# Tuning a nanobody against acetoacetate decarboxylase

The target, an acetoacetate decarboxylase from the Terrabacteria group: MAVIVRKWFGLGRLPADLRCQVEAEGLIYLAEYVAVTRRFTGVIPGLRASHSIASYVGALAFTEQRVLGTLSMVPKLAGRVVDARWDGPQAGAATAEISPTGLQLDLDVADVDPKFSGQLALHFKATIGEDVLSRLPRRSLAFDVPAEYVNLAVGVTYSP

The starting nanobody: QVQLQESGGGLVQAGGSLRLSCAASGSIDDIFGMGWYRQAPGKEREFVAGIFVFGATFYADSVKGRFTISRDNAKNTVYLQMNSLKPEDTAVYYCAVKSGLYGPIFDQNTDSVDYWGQGTQVTVSS

Backbone model:
Amino acid sequence: MAVIVRKWFGLGRLPADLRCQVEAEGLIYLAEYVAVTRRFTGVIPGLRASHSIASYVGALAFTEQRVLGTLSMVPKLAGRVVDARWDGPQAGAATAEISPTGLQLDLDVADVDPKFSGQLALHFKATIGEDVLSRLPRRSLAFDVPAEYVNLAVGVTYSP
Amino acid sequence: QVQLQESGGGLVQAGGSLRLSCAASGSIDDIFGMGWYRQAPGKEREFVAGIFVFGATFYADSVKGRFTISRDNAKNTVYLQMNSLKPEDTAVYYCAVKSGLYGPIFDQNTDSVDYWGQGTQVTVSS
Repeated sequence: MAVIVRKWFGLGRLPADLRCQVEAEGLIYLAEYVAVTRRFTGVIPGLRASHSIASYVGALAFTEQRVLGTLSMVPKLAGRVVDARWDGPQAGAATAEISPTGLQLDLDVADVDPKFSGQLALHFKATIGEDVLSRLPRRSLAFDVPAEYVNLAVGVTYSP
Repeated sequence: QVQLQESGGGLVQAGGSLRLSCAASGSIDDIFGMGWYRQAPGKEREFVAGIFVFGATFYADSVKGRFTISRDNAKNTVYLQMNSLKPEDTAVYYCAVKSGLYGPIFDQNTDSVDYWGQGTQVTVSS
């Protein structure tokens, strides 16, 4: 008996196109309907926050090629906030740490756009077994993040 | 429209337990998340705990390990089991519903909440 609101089925899942991509890349790990805690202190166009904490639902995937993290929100059902290749240059505004408790993203947003200031953190809460962790090329990454990912994570519209 | 009815508040000694309930009625198919906020005298309303319609749970740092949120899908009711209560947990507890998809499920502020209950008083004595 379906008493769950069916229009929410896509929230917390990877969109179909991303799901196909991660499966083609050699999927190592997928967690959907993931609790994501966002912490933000700073200033971007349209928002000033001090110790702002918010909760999202999202998805986390590790493939043989990359780490992919999404937040679910309307009008787009899901948007990427992490998309980093294992073989990237390991330099950039963001760092990610993968552990048995999930993925921790930390970001000095001034390094993304000169109009931004402050610190953004996302924690994707997931239980990641050692069988998965041992298959990852690395557990610590550094990478660049487009400004659109910052705006998505803090809930403001990006206008380039 | 969603209507919310809280119950289960009261007076309890420090270290004790209470279980709050919040029953939702009306346009319940639009409910995305349900949760609890609280407001102590002279303070702003603050997030306590929330649950996403498919089961993910969220807790304020101050209540982690002591409070548990759960949902009875058949009754459209959420529960807050509050254990190891402290005098600083004294507040009016409000049931909250997120029915729109704009922004986060829950904000530690009140900005994400679409519907509020009338509140139930919890008083924890020394």

The target site combined a greasy patch around Trp8 and Leu11, strands carrying Tyr33, Ala35 and Ile53 through Val57, and a loop around Met73. The binder's CDR1 and CDR2 loops covered the patch, while CDR3 paired its backbone with target Ile53 and Ser55. Numbering is sequential along each chain, without an antibody scheme. All structures and binding effects here are computed and would need experimental confirmation.

1. For the variant changing phenylalanine 32 to isoleucine, leucine 101 to arginine and glutamine 108 to leucine, predicted affinity fell far below that of the start, which remained the working design. Binder Phe32 had rested against target Trp8 and Leu11, Leu101 against Trp8 and Val74, and Gln108 against Ile53. No reliable pose emerged to show which change mattered.

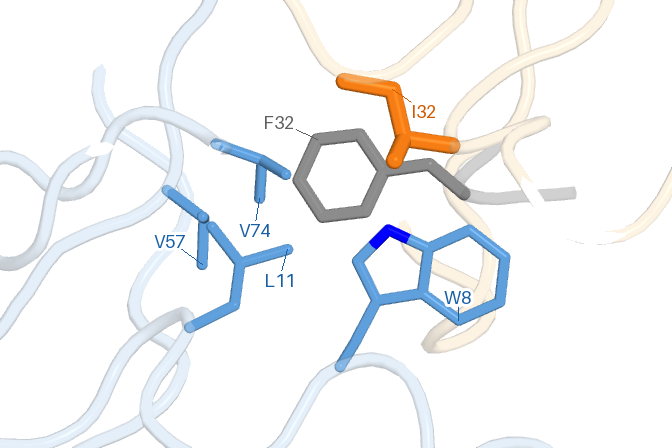
Phenylalanine 32 to isoleucine near target Trp8 and Leu11, with the old side chain gray, the new one orange and target residues blue. Only one of the repeated predictions is pictured each time, with dashes for its possible hydrogen bonds; the text follows the consensus of the predictions, so the two can differ.

2. With aspartate 29 changed to asparagine, phenylalanine 54 to leucine and serine 99 to valine, modelled binding was far weaker than for the working design. Binder Asp29 and Ser99 had only grazed the target, whereas Phe54 in CDR2 had lain against target Trp8, Phe9 and Tyr33. The new pose was too uncertain to explain the drop.

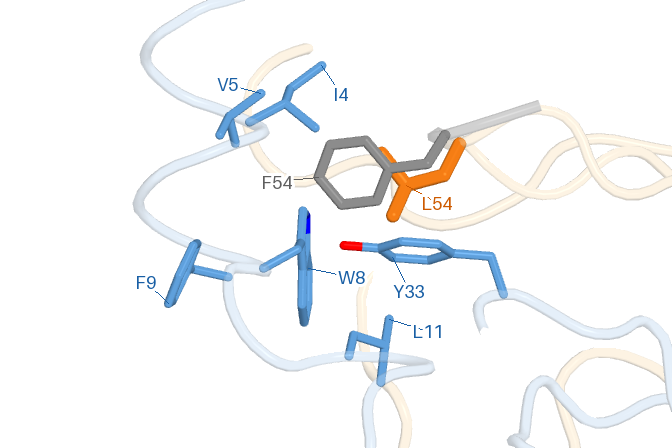
Phenylalanine 54 to leucine near target Trp8, Phe9 and Tyr33.

3. The variant changing phenylalanine 54 to glycine and serine 99 to tyrosine was predicted to be a much weaker binder than the working design. It removed one ring beside target Trp8 and added another where Ser99 had just brushed that residue. Crowding by the tyrosine was possible, but no dependable pose confirmed it.

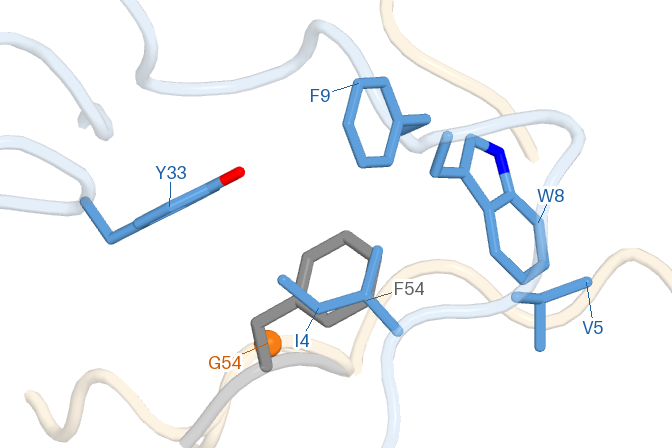
Phenylalanine 54 to glycine near target Trp8, Phe9 and Tyr33.

4. Next came phenylalanine 106 to leucine with glutamine 108 to valine. The computed verdict was a badly impaired binder. The original CDR3 residues had made backbone hydrogen bonds to target Ser55 and Ile53. The variant could not be placed reliably, perhaps because the new side chains changed the loop's shape.

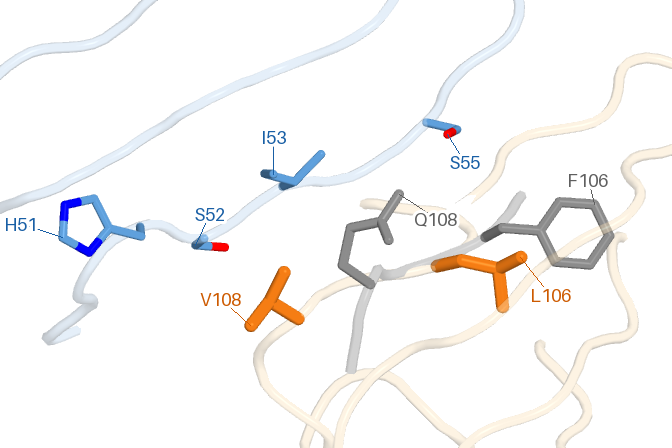
Glutamine 108 to valine and phenylalanine 106 to leucine beside target Ile53 and Ser55.

5. For phenylalanine 32 to lysine with isoleucine 105 to serine, expected affinity fell steeply relative to the working design. Binder Phe32 had covered target Trp8 and Leu11, and Ile105 had covered Tyr56 and Val57. Charged or polar replacements probably suited these greasy surfaces poorly, though the pose was unresolved.

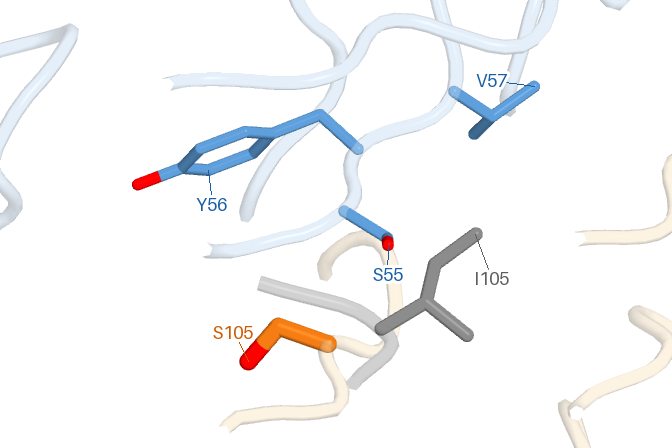
Isoleucine 105 to serine, laid onto the earlier design's pose, beside target Tyr56 and Val57.

6. With phenylalanine 54 changed to glycine and alanine 56 to valine, predicted binding was far stronger, and this became the working design. Gly54 gave up the aromatic packing, but the larger, branched Val56 settled against target Tyr33 and Ala35, which alanine had scarcely reached. The pose shifted: binder Leu101 stopped packing against target Val74, while target Met73 gained a backbone hydrogen bond from Gly103 and packing from Ile105. Losing the ring may have allowed this reseating, although neither mutation was tested alone.

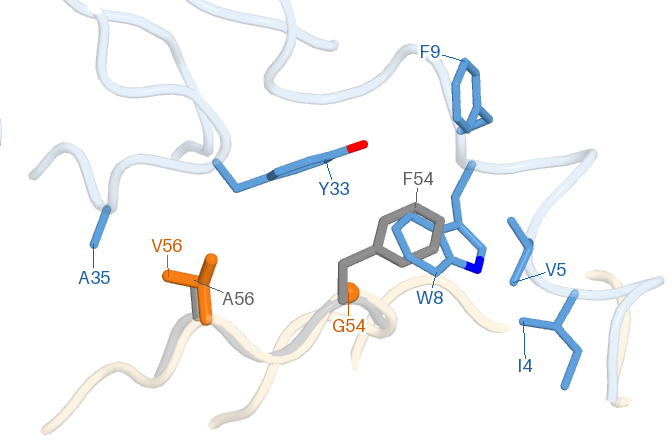
Phenylalanine 54 to glycine and alanine 56 to valine near target Trp8, Tyr33 and Ala35.

7. The variant changing glycine 100 to serine and leucine 101 to alanine was modelled as a much weaker binder than the new working design. Both CDR3 positions had lightly touched target Met73. In the shifted pose, Ser100 had no lasting contact, Ala101 grazed target Val74, and binder Ile105 lost its packing against Met73. The loop may have needed glycine's flexibility.

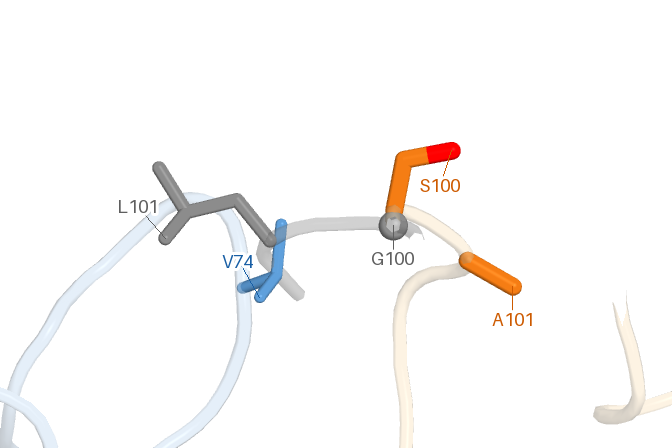
Leucine 101 to alanine and glycine 100 to serine near target Val74, with the old binder laid onto the new pose.

8. Glycine 54 to phenylalanine came with glutamine 108 to threonine. The prediction was a severely impaired binder. The restored ring met target Trp8 and Tyr33, and Thr108 kept glutamine's contacts with target Ile53 while adding a hydrogen bond to its backbone. Those local gains did not explain the result, but binder Ile105 again lost its hold on target Met73.

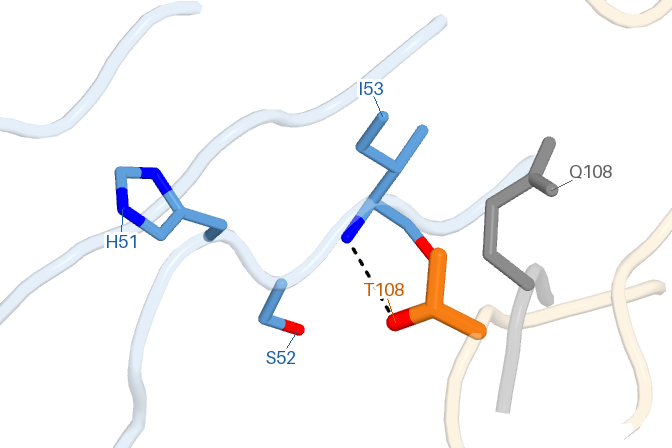
Glutamine 108 to threonine beside target His51, Ser52 and Ile53.

9. For glycine 54 to serine, glycine 103 to valine and proline 104 to isoleucine, computed affinity dropped far below the working design's. Binder Gly54 had skimmed target Trp8, Gly103 had bonded to Met73, and Pro104 had sat against Ala54 and Tyr56. No trustworthy pose remained. Glycine permits unusual backbone angles and proline restricts them, so the pair may have shaped CDR3 for this surface.

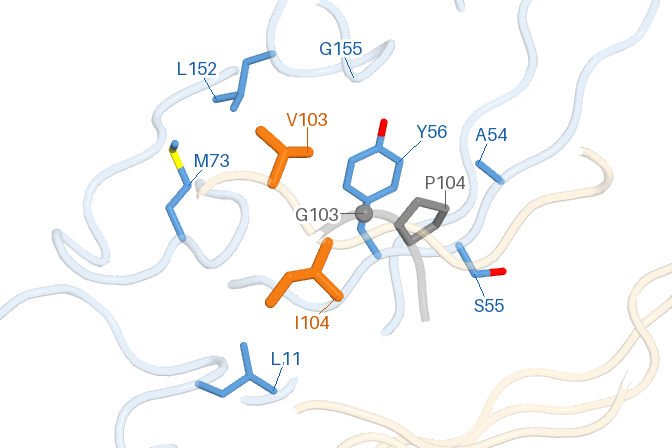
Proline 104 to isoleucine and glycine 103 to valine near target Ala54, Tyr56 and Met73.

10. With glycine 54 changed to valine and glutamine 108 to leucine, binding was predicted to be far weaker than for the working design. Binder Gly54 had lain just within reach of target Trp8, and Gln108 had paired with Ile53. The new pose was uncertain, but every variant that replaced Gly54 fared badly, suggesting that the shifted arrangement favored no side chain there.

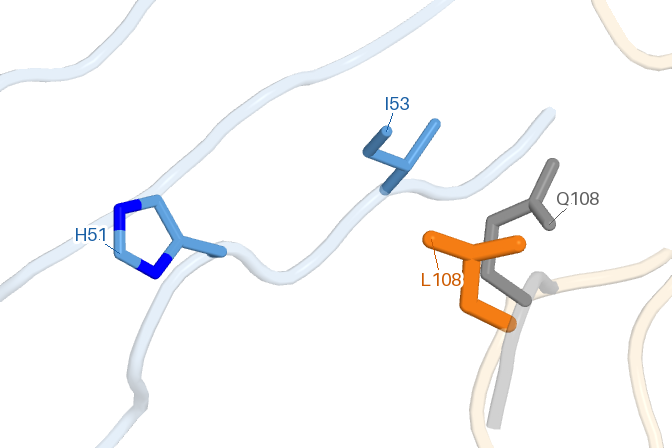
Glutamine 108 to leucine beside target His51 and Ile53.

11. The variant changing phenylalanine 32 to leucine and phenylalanine 52 to isoleucine was a much weaker predicted binder than the working design. Leu32 kept target Trp8 and Leu11 but lost Lys7. The broad Phe52 ring had spanned target Trp8, Leu11, Tyr33 and Val57, whereas isoleucine reached only Val57. The pose moved, and binder Gly103 and Ile105 lost their contacts with target Met73, although Leu101 now leaned on it.

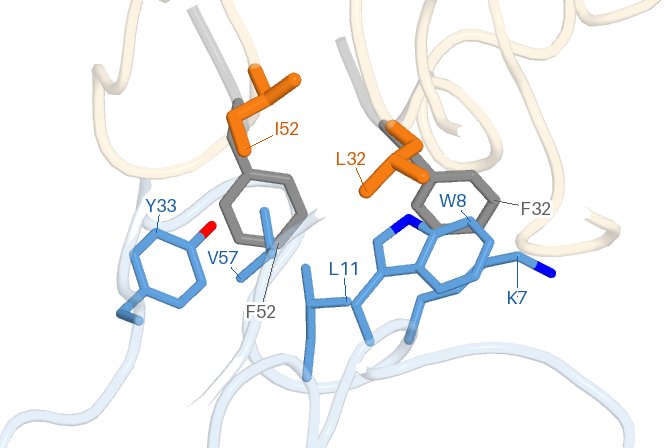
Phenylalanine 32 to leucine and phenylalanine 52 to isoleucine near target Trp8, Leu11, Tyr33 and Val57.

12. Phenylalanine 32 to leucine was then paired with tyrosine 102 to arginine. The modelled verdict was an improved binder, and both mutations were kept. Leu32 traded target Lys7 and Trp8 for Met73 while retaining Leu11, a plausible fit for an aliphatic side chain. Arg102, like the tyrosine, only brushed Met73, and binder Ile105 lost its packing against target Val57. Credit could not be divided, but the result implicated Ile52 in the previous variant's drop.

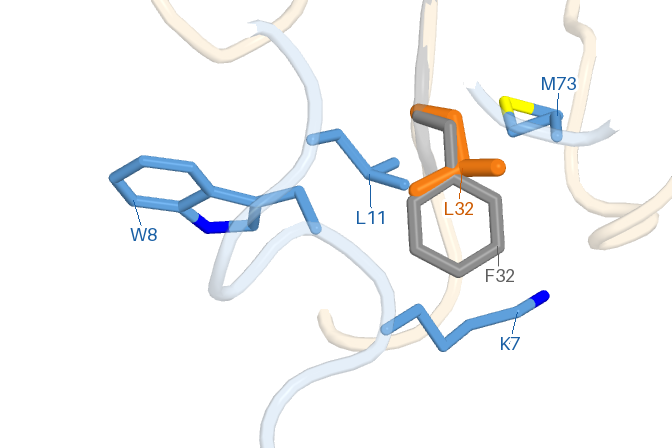
Phenylalanine 32 to leucine near target Lys7, Trp8, Leu11 and Met73.

13. For phenylalanine 58 to isoleucine, lysine 98 to threonine and isoleucine 105 to valine, predicted affinity fell sharply relative to the working design. Binder Phe58 had covered target Ala35, Ser55 and Tyr56, while Ile105 had pressed against target Met73 and Lys98 had grazed it. All the replacements were smaller and may have left gaps, though no reliable pose showed this.

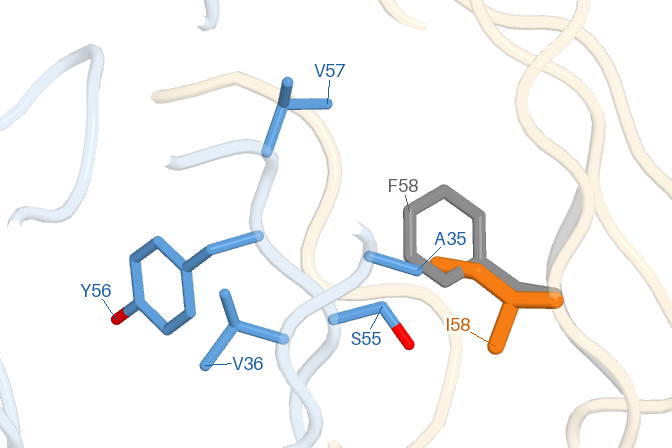
Phenylalanine 58 to isoleucine, laid onto the earlier design's pose, near target Ala35, Ser55 and Tyr56.

14. With leucine 101 changed to alanine, isoleucine 105 to leucine and threonine 110 to glycine, computed binding was stronger, giving a new working design. Leu105 kept the backbone bond to target Ser55 and reached Val57 as well as Met73, perhaps because leucine branches farther from the backbone. Binder Phe106 also gained packing against Ser55. Position 101 stayed peripheral and 110 made no steady contact, so Leu105 was the likeliest contributor, though unproven.

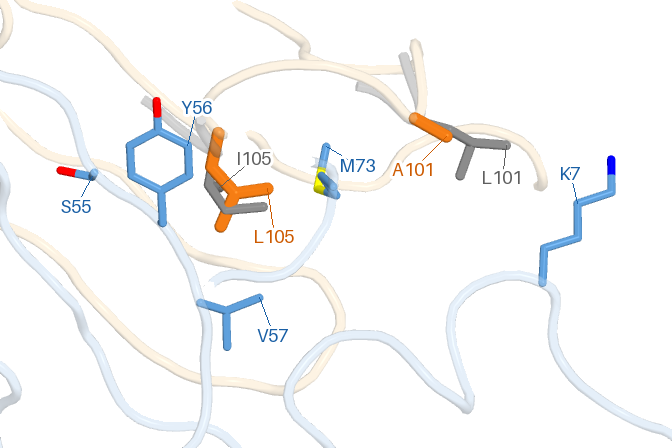
Isoleucine 105 to leucine and leucine 101 to alanine near target Lys7, Ser55, Val57 and Met73.

15. The variant changing alanine 101 to arginine and glutamine 108 to leucine was about equal in predicted binding to the working design, which was retained. Where alanine had grazed target Met73, Arg101 lay along target Lys7 and hydrogen-bonded to its backbone. Leu108 kept the backbone bond to target Ile53 and added packing there. The extra contacts brought no evident benefit.

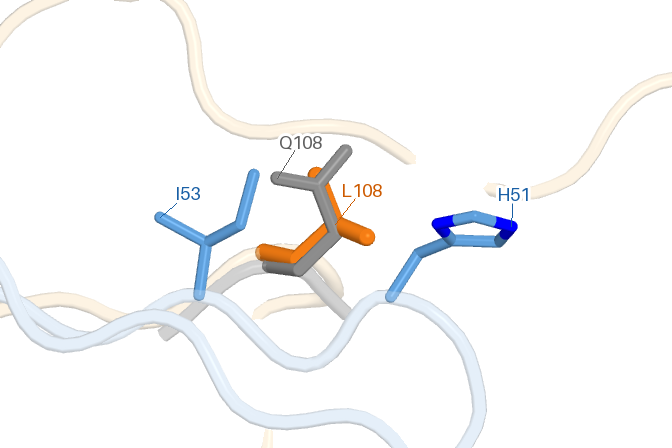
Glutamine 108 to leucine near target His51 and Ile53.

The best design was variant 14, predicted to bind far better than the start, with a confidently modelled interface. It carried Leu32, Gly54, Val56, Ala101, Arg102, Leu105 and Gly110.

Its sequence: QVQLQESGGGLVQAGGSLRLSCAASGSIDDILGMGWYRQAPGKEREFVAGIFVGGVTFYADSVKGRFTISRDNAKNTVYLQMNSLKPEDTAVYYCAVKSGARGPLFDQNGDSVDYWGQGTQVTVSS

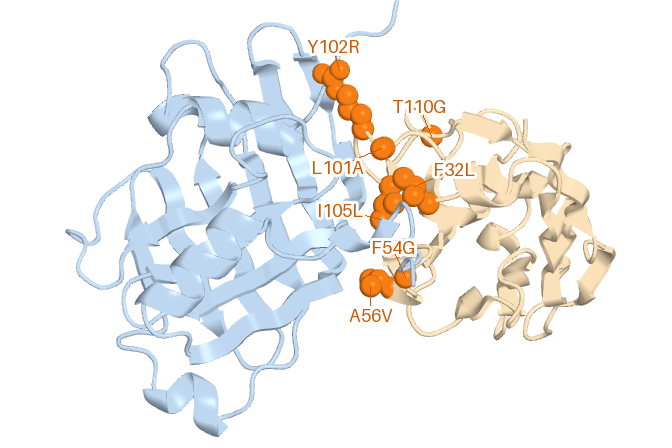
The final complex, with the target pale blue, the binder pale orange and side chains that differ from the start as orange spheres.

Against this target, the predictions favored a hydrophobic binder face: aromatic Phe52 and Phe58 across the Trp8 patch and neighboring strands, Val53 on Trp8, and Gly54 paired with Val56 near Tyr33 and Ala35. Leucines at binder positions 32 and 105 suited target Met73, while binder Asp30 and Asp61 formed salt bridges with target Lys7 and Arg39.

They also favored a CDR3 that kept Gly103 and Pro104 and bonded through its backbone to target Met73, Ser55 and Ile53, with some latitude in the side chains at 101 and 108. Judging from these combined mutations, the changes to avoid were shrinking the rings at 52 and 58, putting polar residues at 32 and 105, refilling position 54, and loosening the contact between binder residue 105 and target Met73.